# Side-chain replacements in a nanobody against a PilZ domain-containing protein

Target, a PilZ domain-containing protein from Idiomarinaceae: MLESNDNRNFMRMSINADAKVTFHKSGETQSFNAVCLDLSAEGLSLKVPVELEKGQQLTAEVVSAGGVPSLKATAEVVHSQRLEDNSGDYILGCRIISMD

Starting nanobody: EVQLVESGGGLVEAGGSLRLSCVASGLTDDIIAMAWFRQVPGQEREFVSHIMWRSGSTYYADSVKGRFTISRDNAKNAMYLQMNELKPDDTAVYYCAAISPHPGEYTAGNLYGFWGQGTQVTVSS

Predicted complex (target, then binder):
Amino acid sequence: MLESNDNRNFMRMSINADAKVTFHKSGETQSFNAVCLDLSAEGLSLKVPVELEKGQQLTAEVVSAGGVPSLKATAEVVHSQRLEDNSGDYILGCRIISMD
Amino acid sequence: EVQLVESGGGLVEAGGSLRLSCVASGLTDDIIAMAWFRQVPGQEREFVSHIMWRSGSTYYADSVKGRFTISRDNAKNAMYLQMNELKPDDTAVYYCAAISPHPGEYTAGNLYGFWGQGTQVTVSS
Repeated sequence: MLESNDNRNFMRMSINADAKVTFHKSGETQSFNAVCLDLSAEGLSLKVPVELEKGQQLTAEVVSAGGVPSLKATAEVVHSQRLEDNSGDYILGCRIISMD
Repeated sequence: EVQLVESGGGLVEAGGSLRLSCVASGLTDDIIAMAWFRQVPGQEREFVSHIMWRSGSTYYADSVKGRFTISRDNAKNAMYLQMNELKPDDTAVYYCAAISPHPGEYTAGNLYGFWGQGTQVTVSS
């Protein structure tokens, strides 16, 4: 969970936006719907229905409304944590490689 | 305090050109994207163009593609919109907007959390 009790001045943007995640593993391209929980210039957090391993690269397309283009990030998973709410979901912490 | 300040609006004849500027202050390191939107009173705000701050990648609404050029100067935290071949339909208040990581919560489809006050562009026929 990206909760914090401190007053650190880390720059992040809590957005809770729909996202589509695409990744390649074992010769196959797979995709699923996710939620982008927060975003910064260097990282993003994703709530996803599938555990992805540290080091896995992915593309996250953060969805925008009507006529506004989506943000597309290429990222690498650096942390994965199972969510405690019995959803079976995971929170992925990701380092952004590029954003278009 | 974060501020986006637009300038360069005005009155121009159809076929003419204007250059808009937007200077961002208070966004020290972490602008993700900046964009231009426009709005005619009584209508929904319309996306015009954006530029990804780090990569410089640009995107344009179909209605302005080929006539408008967005650019940035990272050293000045400034964004520009060169508007050529202006048409009466381009008349609107133009707003600078930014996606930047700051504490807060955004709804799906509304990533732009910072907005300027707008500058009027009027294109006469």

The site was largely hydrophobic. The nanobody's CDR3 lay over target M11–M13, I15, V62 and L71, and CDR1 reached target L39–A41. CDR2 met target M99 and D100 and, with the framework, covered the target loop at V68 and P69. Below, residues belong to the binder unless labelled as the target's.

Nothing was measured at the bench: all structures were predicted, and each outcome was judged from the computed interface.

## Round 1. Y106R

The CDR3 replacement Y106R was predicted to be tolerated, ranking about level with the starting design, which remained the parent (the running best). Both side chains rested against target M13, so the aliphatic stem of arginine may have stood in for the ring.

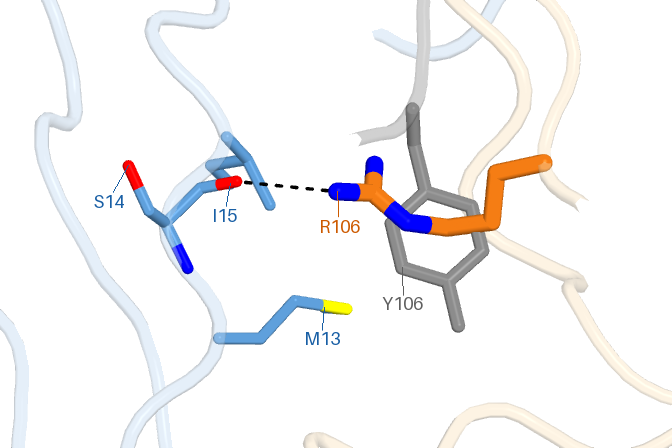
Y106R near target M13, S14 and I15, with the old side chain gray, the new one orange and target residues blue. These views use one predicted model apiece and draw its polar contacts as dashes; only those that persist from model to model count as bonds in the text.

## Round 2. H102R, E105S, A108P and L111W

With H102R, E105S, A108P and L111W in CDR3, the variant ranked higher and became the parent. W111 kept leucine's contacts with target I15, V62 and L71 and added target A17, V63, S64 and V68, suggesting that the indole filled this nonpolar patch more fully.

R102 lay against target M11, whereas histidine had grazed target M13. Positions 105 and 108 made little or no contact, and M52 left target L71. This round alone could not apportion the gain.

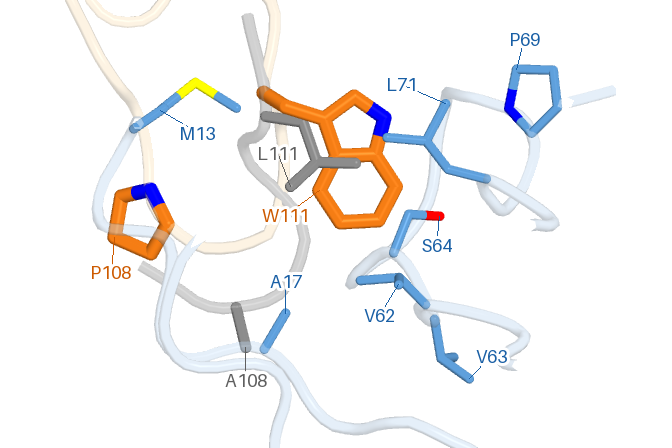
L111W and A108P, with target A17, V62, V63, S64 and L71.

## Round 3. R54N and P101F

R54N in CDR2 with P101F in CDR3 was predicted to be severely damaging. In the parent, R54 formed a salt bridge with target E42, and P101 nestled against target M11–M13. The variant could not be placed reliably; the lost charge, the added bulk or both may have been responsible.

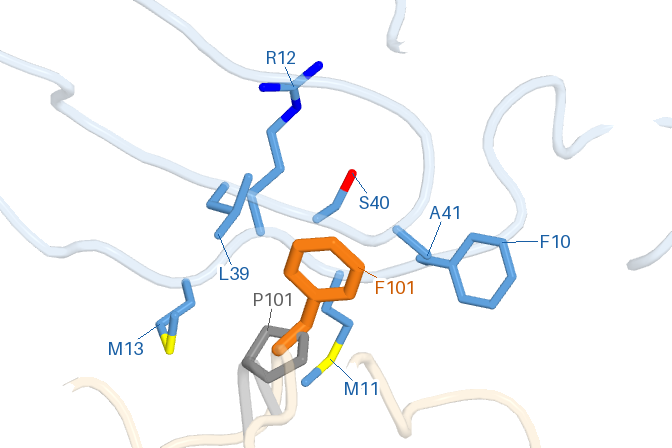
P101F superimposed on the parent's pose, near target M11–M13 and L39–A41.

## Round 4. P103R and T107S

The CDR3 pair P103R and T107S outperformed the parent in silico and was carried forward. Neither position held a persistent target contact before or after. Nearby, Y106 gained a backbone hydrogen bond with target S14 and contact with target I15, while P108 reached target S64. G109 lost its bond to target A65, and W111 and Y112 left target V68. The benefit may have come from a change in loop shape.

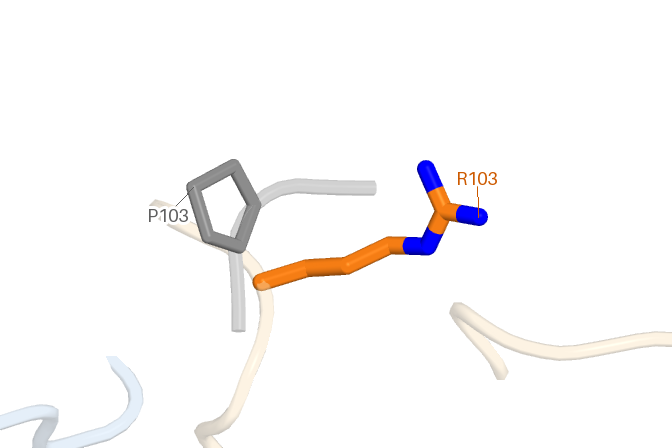
P103R, with no target residue near enough to show.

## Round 5. P101F and Y106F

Combining P101F with Y106F ranked far lower. F101 lay on target L39–A41 instead of M11–M13, while I32 lost target L39 and S40 and the R54 salt bridge broke. The ring plausibly intruded on space used by I32. F106 still touched target M13 and I15 but lacked the backbone bond to target S14, so either replacement could have contributed.

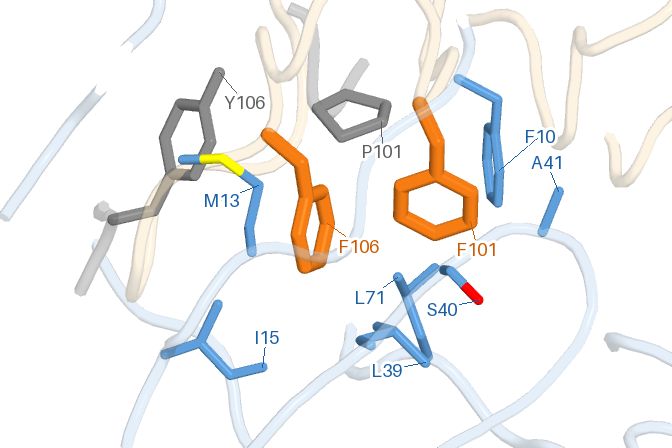
P101F and Y106F, with target M13, I15 and L39–A41.

## Round 6. D29P, S55M, S105N and P108L

The set D29P, S55M, S105N and P108L underperformed badly in silico. In CDR2, M55 touched target S98 but gave up serine's hydrogen bond to the backbone of target M99. In CDR3, positions 105 and 108 lost target S14 and S64, respectively, and in CDR1 the faint contacts of position 29 disappeared. New contacts elsewhere, including an S57 bond to target M99, apparently did not compensate.

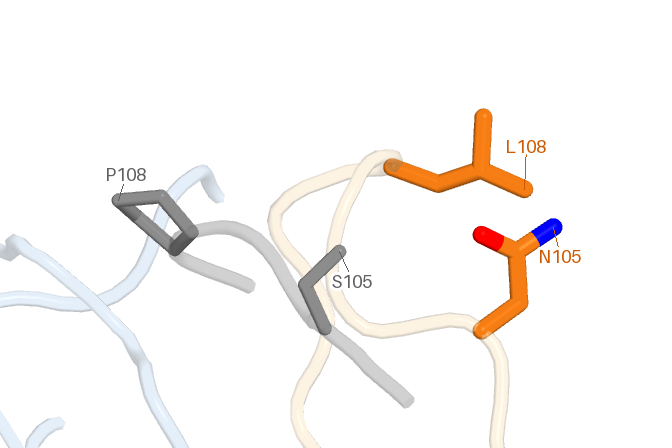
P108L and S105N, with no target residue within drawing range.

## Round 7. W111L

The reversion W111L ranked lower. Leucine retained target M13, I15 and L71 but lost target A17, V62 and S64, including a hydrogen bond to that serine. This single replacement supported a role for tryptophan in the gain of round 2, probably through its broad surface and ring NH donor.

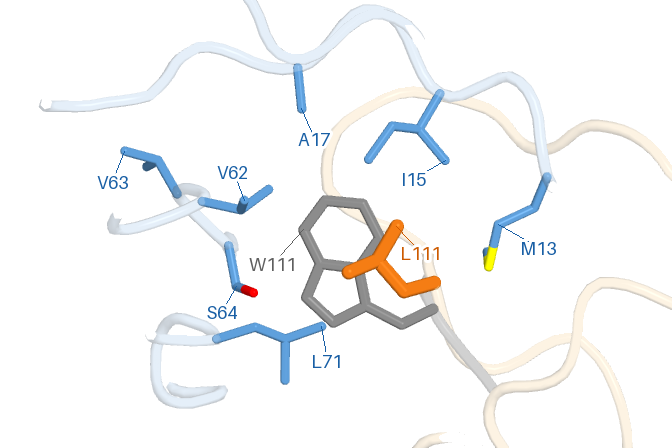
W111L among target M13, I15, A17, V62, S64 and L71.

## Round 8. I32Y

I32Y in CDR1 was predicted to be highly damaging. Isoleucine had fitted against target L39, S40, A41 and M99, and no dependable pose emerged with tyrosine. The space was probably too tight for a long aromatic side chain with a polar tip.

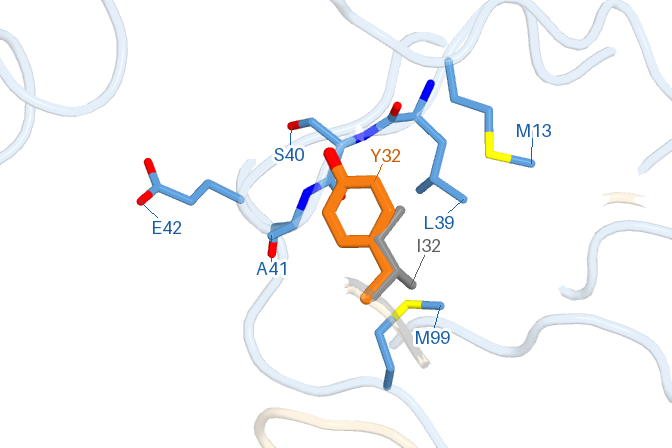
I32Y superimposed on the parent's pose, beside target L39–A41 and M99.

## Round 9. Y59F and P101A

Together, Y59F in CDR2 and P101A underperformed the parent in silico. F59 preserved the ring's contact with target P69, whereas A101 kept target M11 and R12 but exchanged target M13 for S40. Losing proline's packing and backbone constraint seemed the likelier cause, although the missing tyrosine hydroxyl could not be excluded.

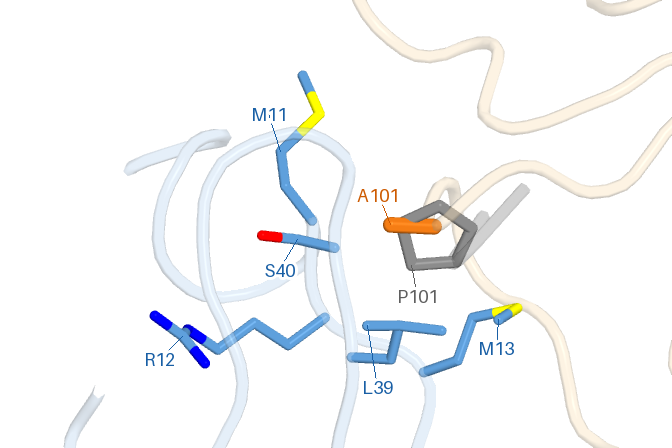
P101A beside target M11–M13 and S40.

## Round 10. Y106W and W111D

A variant carrying Y106W and W111D ranked far below the parent. Both original rings had covered target M13 and I15, and the new complex was too uncertain to interpret. Burying aspartate in a hydrophobic patch would be expected to be costly, though the larger ring at 106 may also have mattered.

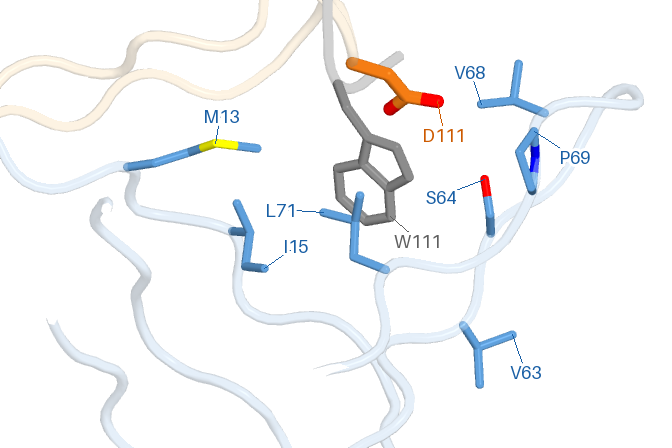
W111D superimposed on the parent's pose, near target M13, I15, S64 and L71.

## Round 11. P101F and W111L

Pairing P101F with W111L was predicted to be strongly damaging. The pose shifted: F101 moved to target S40, G43 and I96, and L111 held only target V62, S64 and L71. As in round 5, I32 lost packing and R54 its salt bridge. Because W111L alone had cost less, the additional damage pointed to F101.

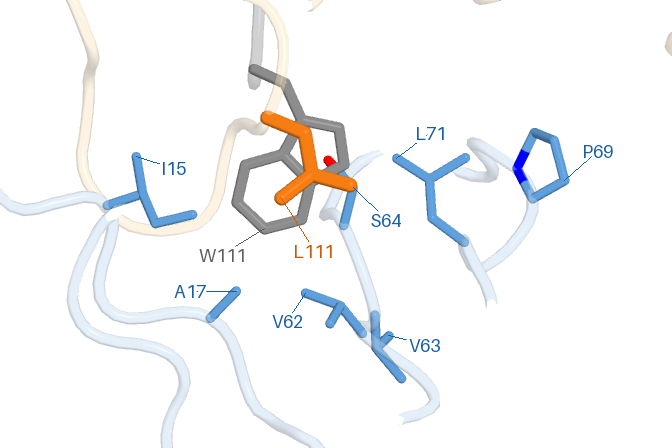
W111L with target I15, V62, S64 and L71.

## Round 12. I99V and Y106G

The CDR3 replacements I99V and Y106G ranked lower. Valine kept target M13 but no longer reached target L71. Glycine preserved the backbone bond to target S14, which needs no side chain, but lost the packing on target M13 and I15. Thinner hydrophobic cover seemed to outweigh a new backbone bond between G104 and target S14.

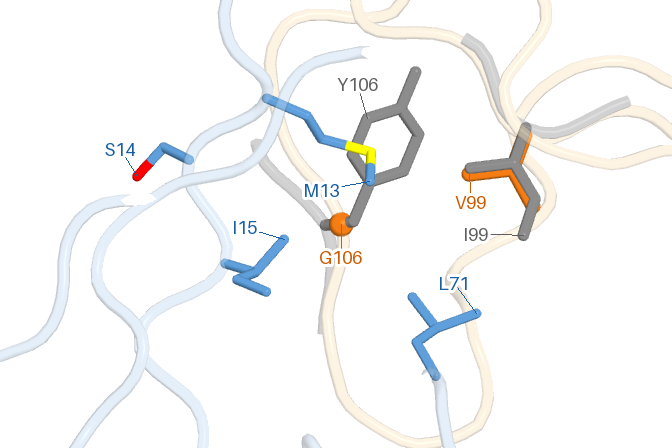
Y106G and I99V, with target M13, S14, I15 and L71.

## Round 13. I31A, I32F, I99Y and R103E

Introducing I31A, I32F, I99Y and R103E lowered the ranking sharply, and no credible pose was found. I31 and R103 had made little or no contact, whereas I32 had lain against target L39–A41 and M99, and I99 against target M13 and L71. Crowding by the new rings would agree with round 8, but no replacement was isolated.

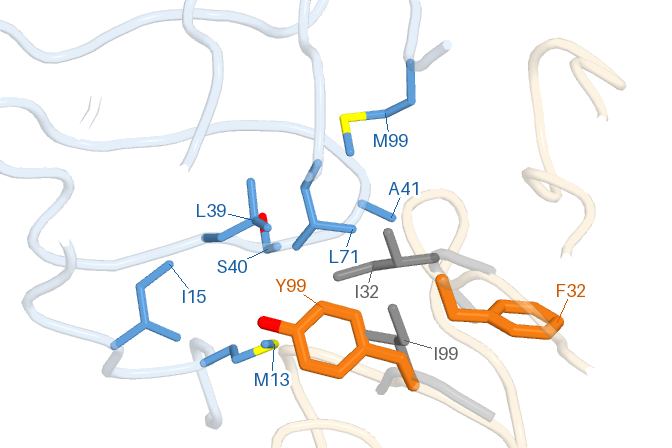
I32F and I99Y superimposed on the parent's pose, near target M13, L39–A41, L71 and M99.

## Round 14. R54H

On its own, R54H greatly underperformed in silico. Histidine only brushed target A41, where arginine had packed, and the salt bridge to target E42 was gone. A shorter, mostly neutral side chain presumably lacked the reach and charge to pair with that carboxylate.

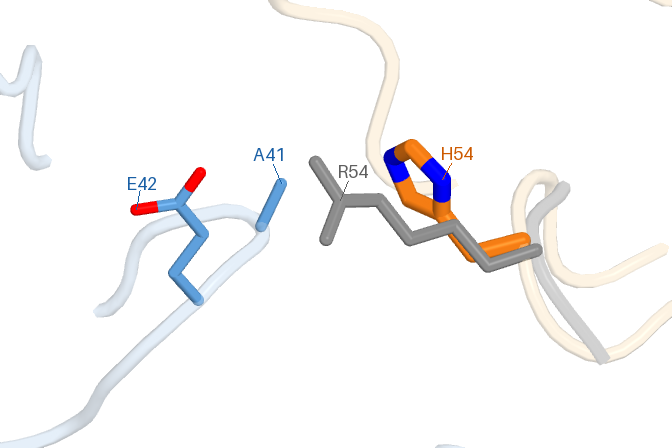
R54H beside target A41 and E42.

## Round 15. H50Y

H50Y in CDR2 ranked far lower. Histidine had rested against target P69, and the larger tyrosine may have crowded that loop. With no trustworthy pose for the variant, this remained conjecture.

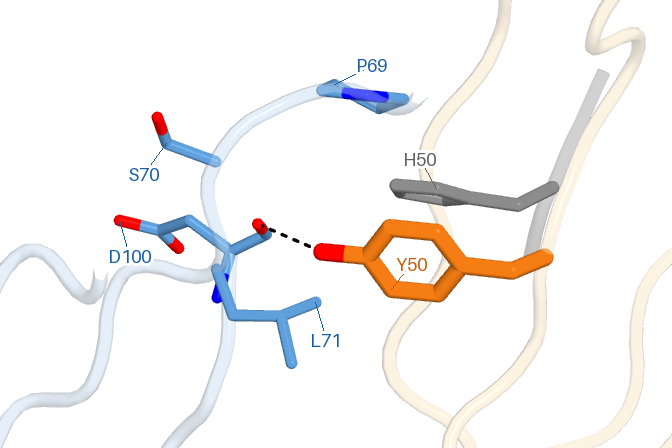
H50Y near target P69, S70, L71 and D100.

## Round 16. S55L

The replacement S55L was predicted to be very damaging. Leucine could not reproduce serine's hydrogen bond to the backbone of target M99 and merely skimmed target I96–S98. H50 also lost target P69, and M52 lost target D100. Like the methionine variant of round 6, this suggested a need for a small polar side chain.

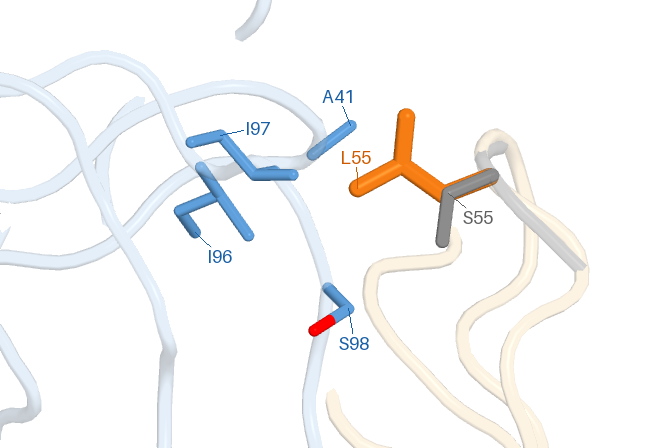
S55L with target A41 and I96–S98.

## Round 17. S100E

S100E in CDR3 was predicted to be advantageous and was retained. Neither serine nor glutamate contacted the target consistently. D30 gained packing and a hydrogen bond to the backbone at target M11, while I32, P101 and W111 lost target L39, R12 and V62, respectively. These mixed changes did not clearly explain the gain.

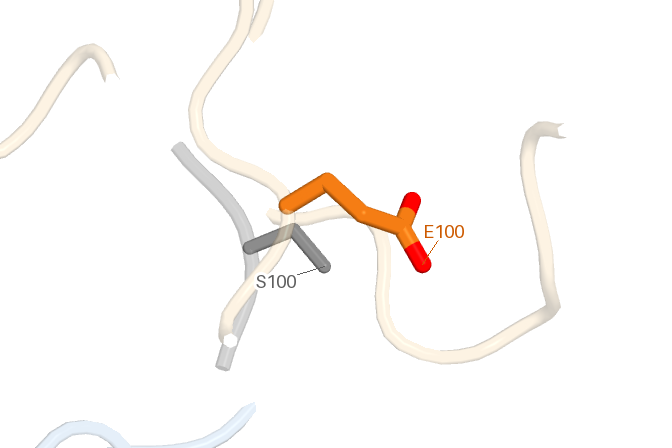
S100E, with no target residue close enough to appear.

## The resulting design and the target's preferences

The round 17 variant was the best overall: EVQLVESGGGLVEAGGSLRLSCVASGLTDDIIAMAWFRQVPGQEREFVSHIMWRSGSTYYADSVKGRFTISRDNAKNAMYLQMNELKPDDTAVYYCAAIEPRRGSYSPGNWYGFWGQGTQVTVSS

It carried S100E, H102R, P103R, E105S, T107S, A108P and L111W, all in CDR3, and ranked far above the start with a confidently predicted interface.

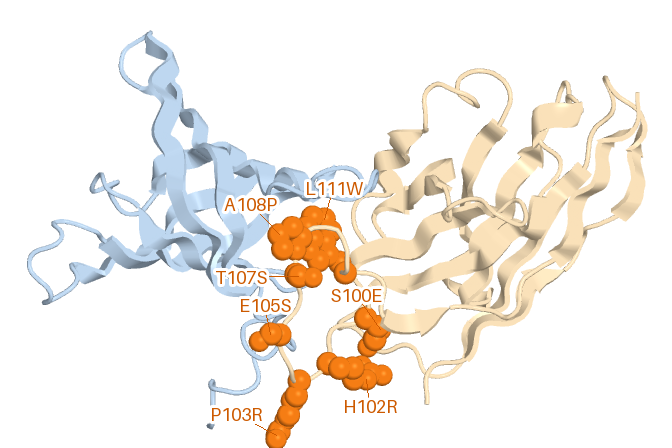
The final complex, with the target pale blue, the binder pale orange and side chains that differ from the start as orange spheres.

The predictions favored tryptophan at 111, on the patch around target M13, S64 and L71, but compact nonpolar residues at 32 and 101: isoleucine against target S40 and M99, and proline against target M11 and M13. I99 and Y106 also covered target M13, although arginine was tolerated at 106 in the starting design. In CDR2, they favored a long cation at 54 for target E42, a small hydrogen-bond donor at 55 for the backbone of target M99, and histidine over tyrosine at 50 beside target P69.

The predictions argued against aromatic rings at 32 or 101, hydrophobic bulk at 55, trimming 99 and 106 together and, less certainly, an acid at 111. Beyond W111, the clearest computed gains came from CDR3 positions that made no lasting contact with the target.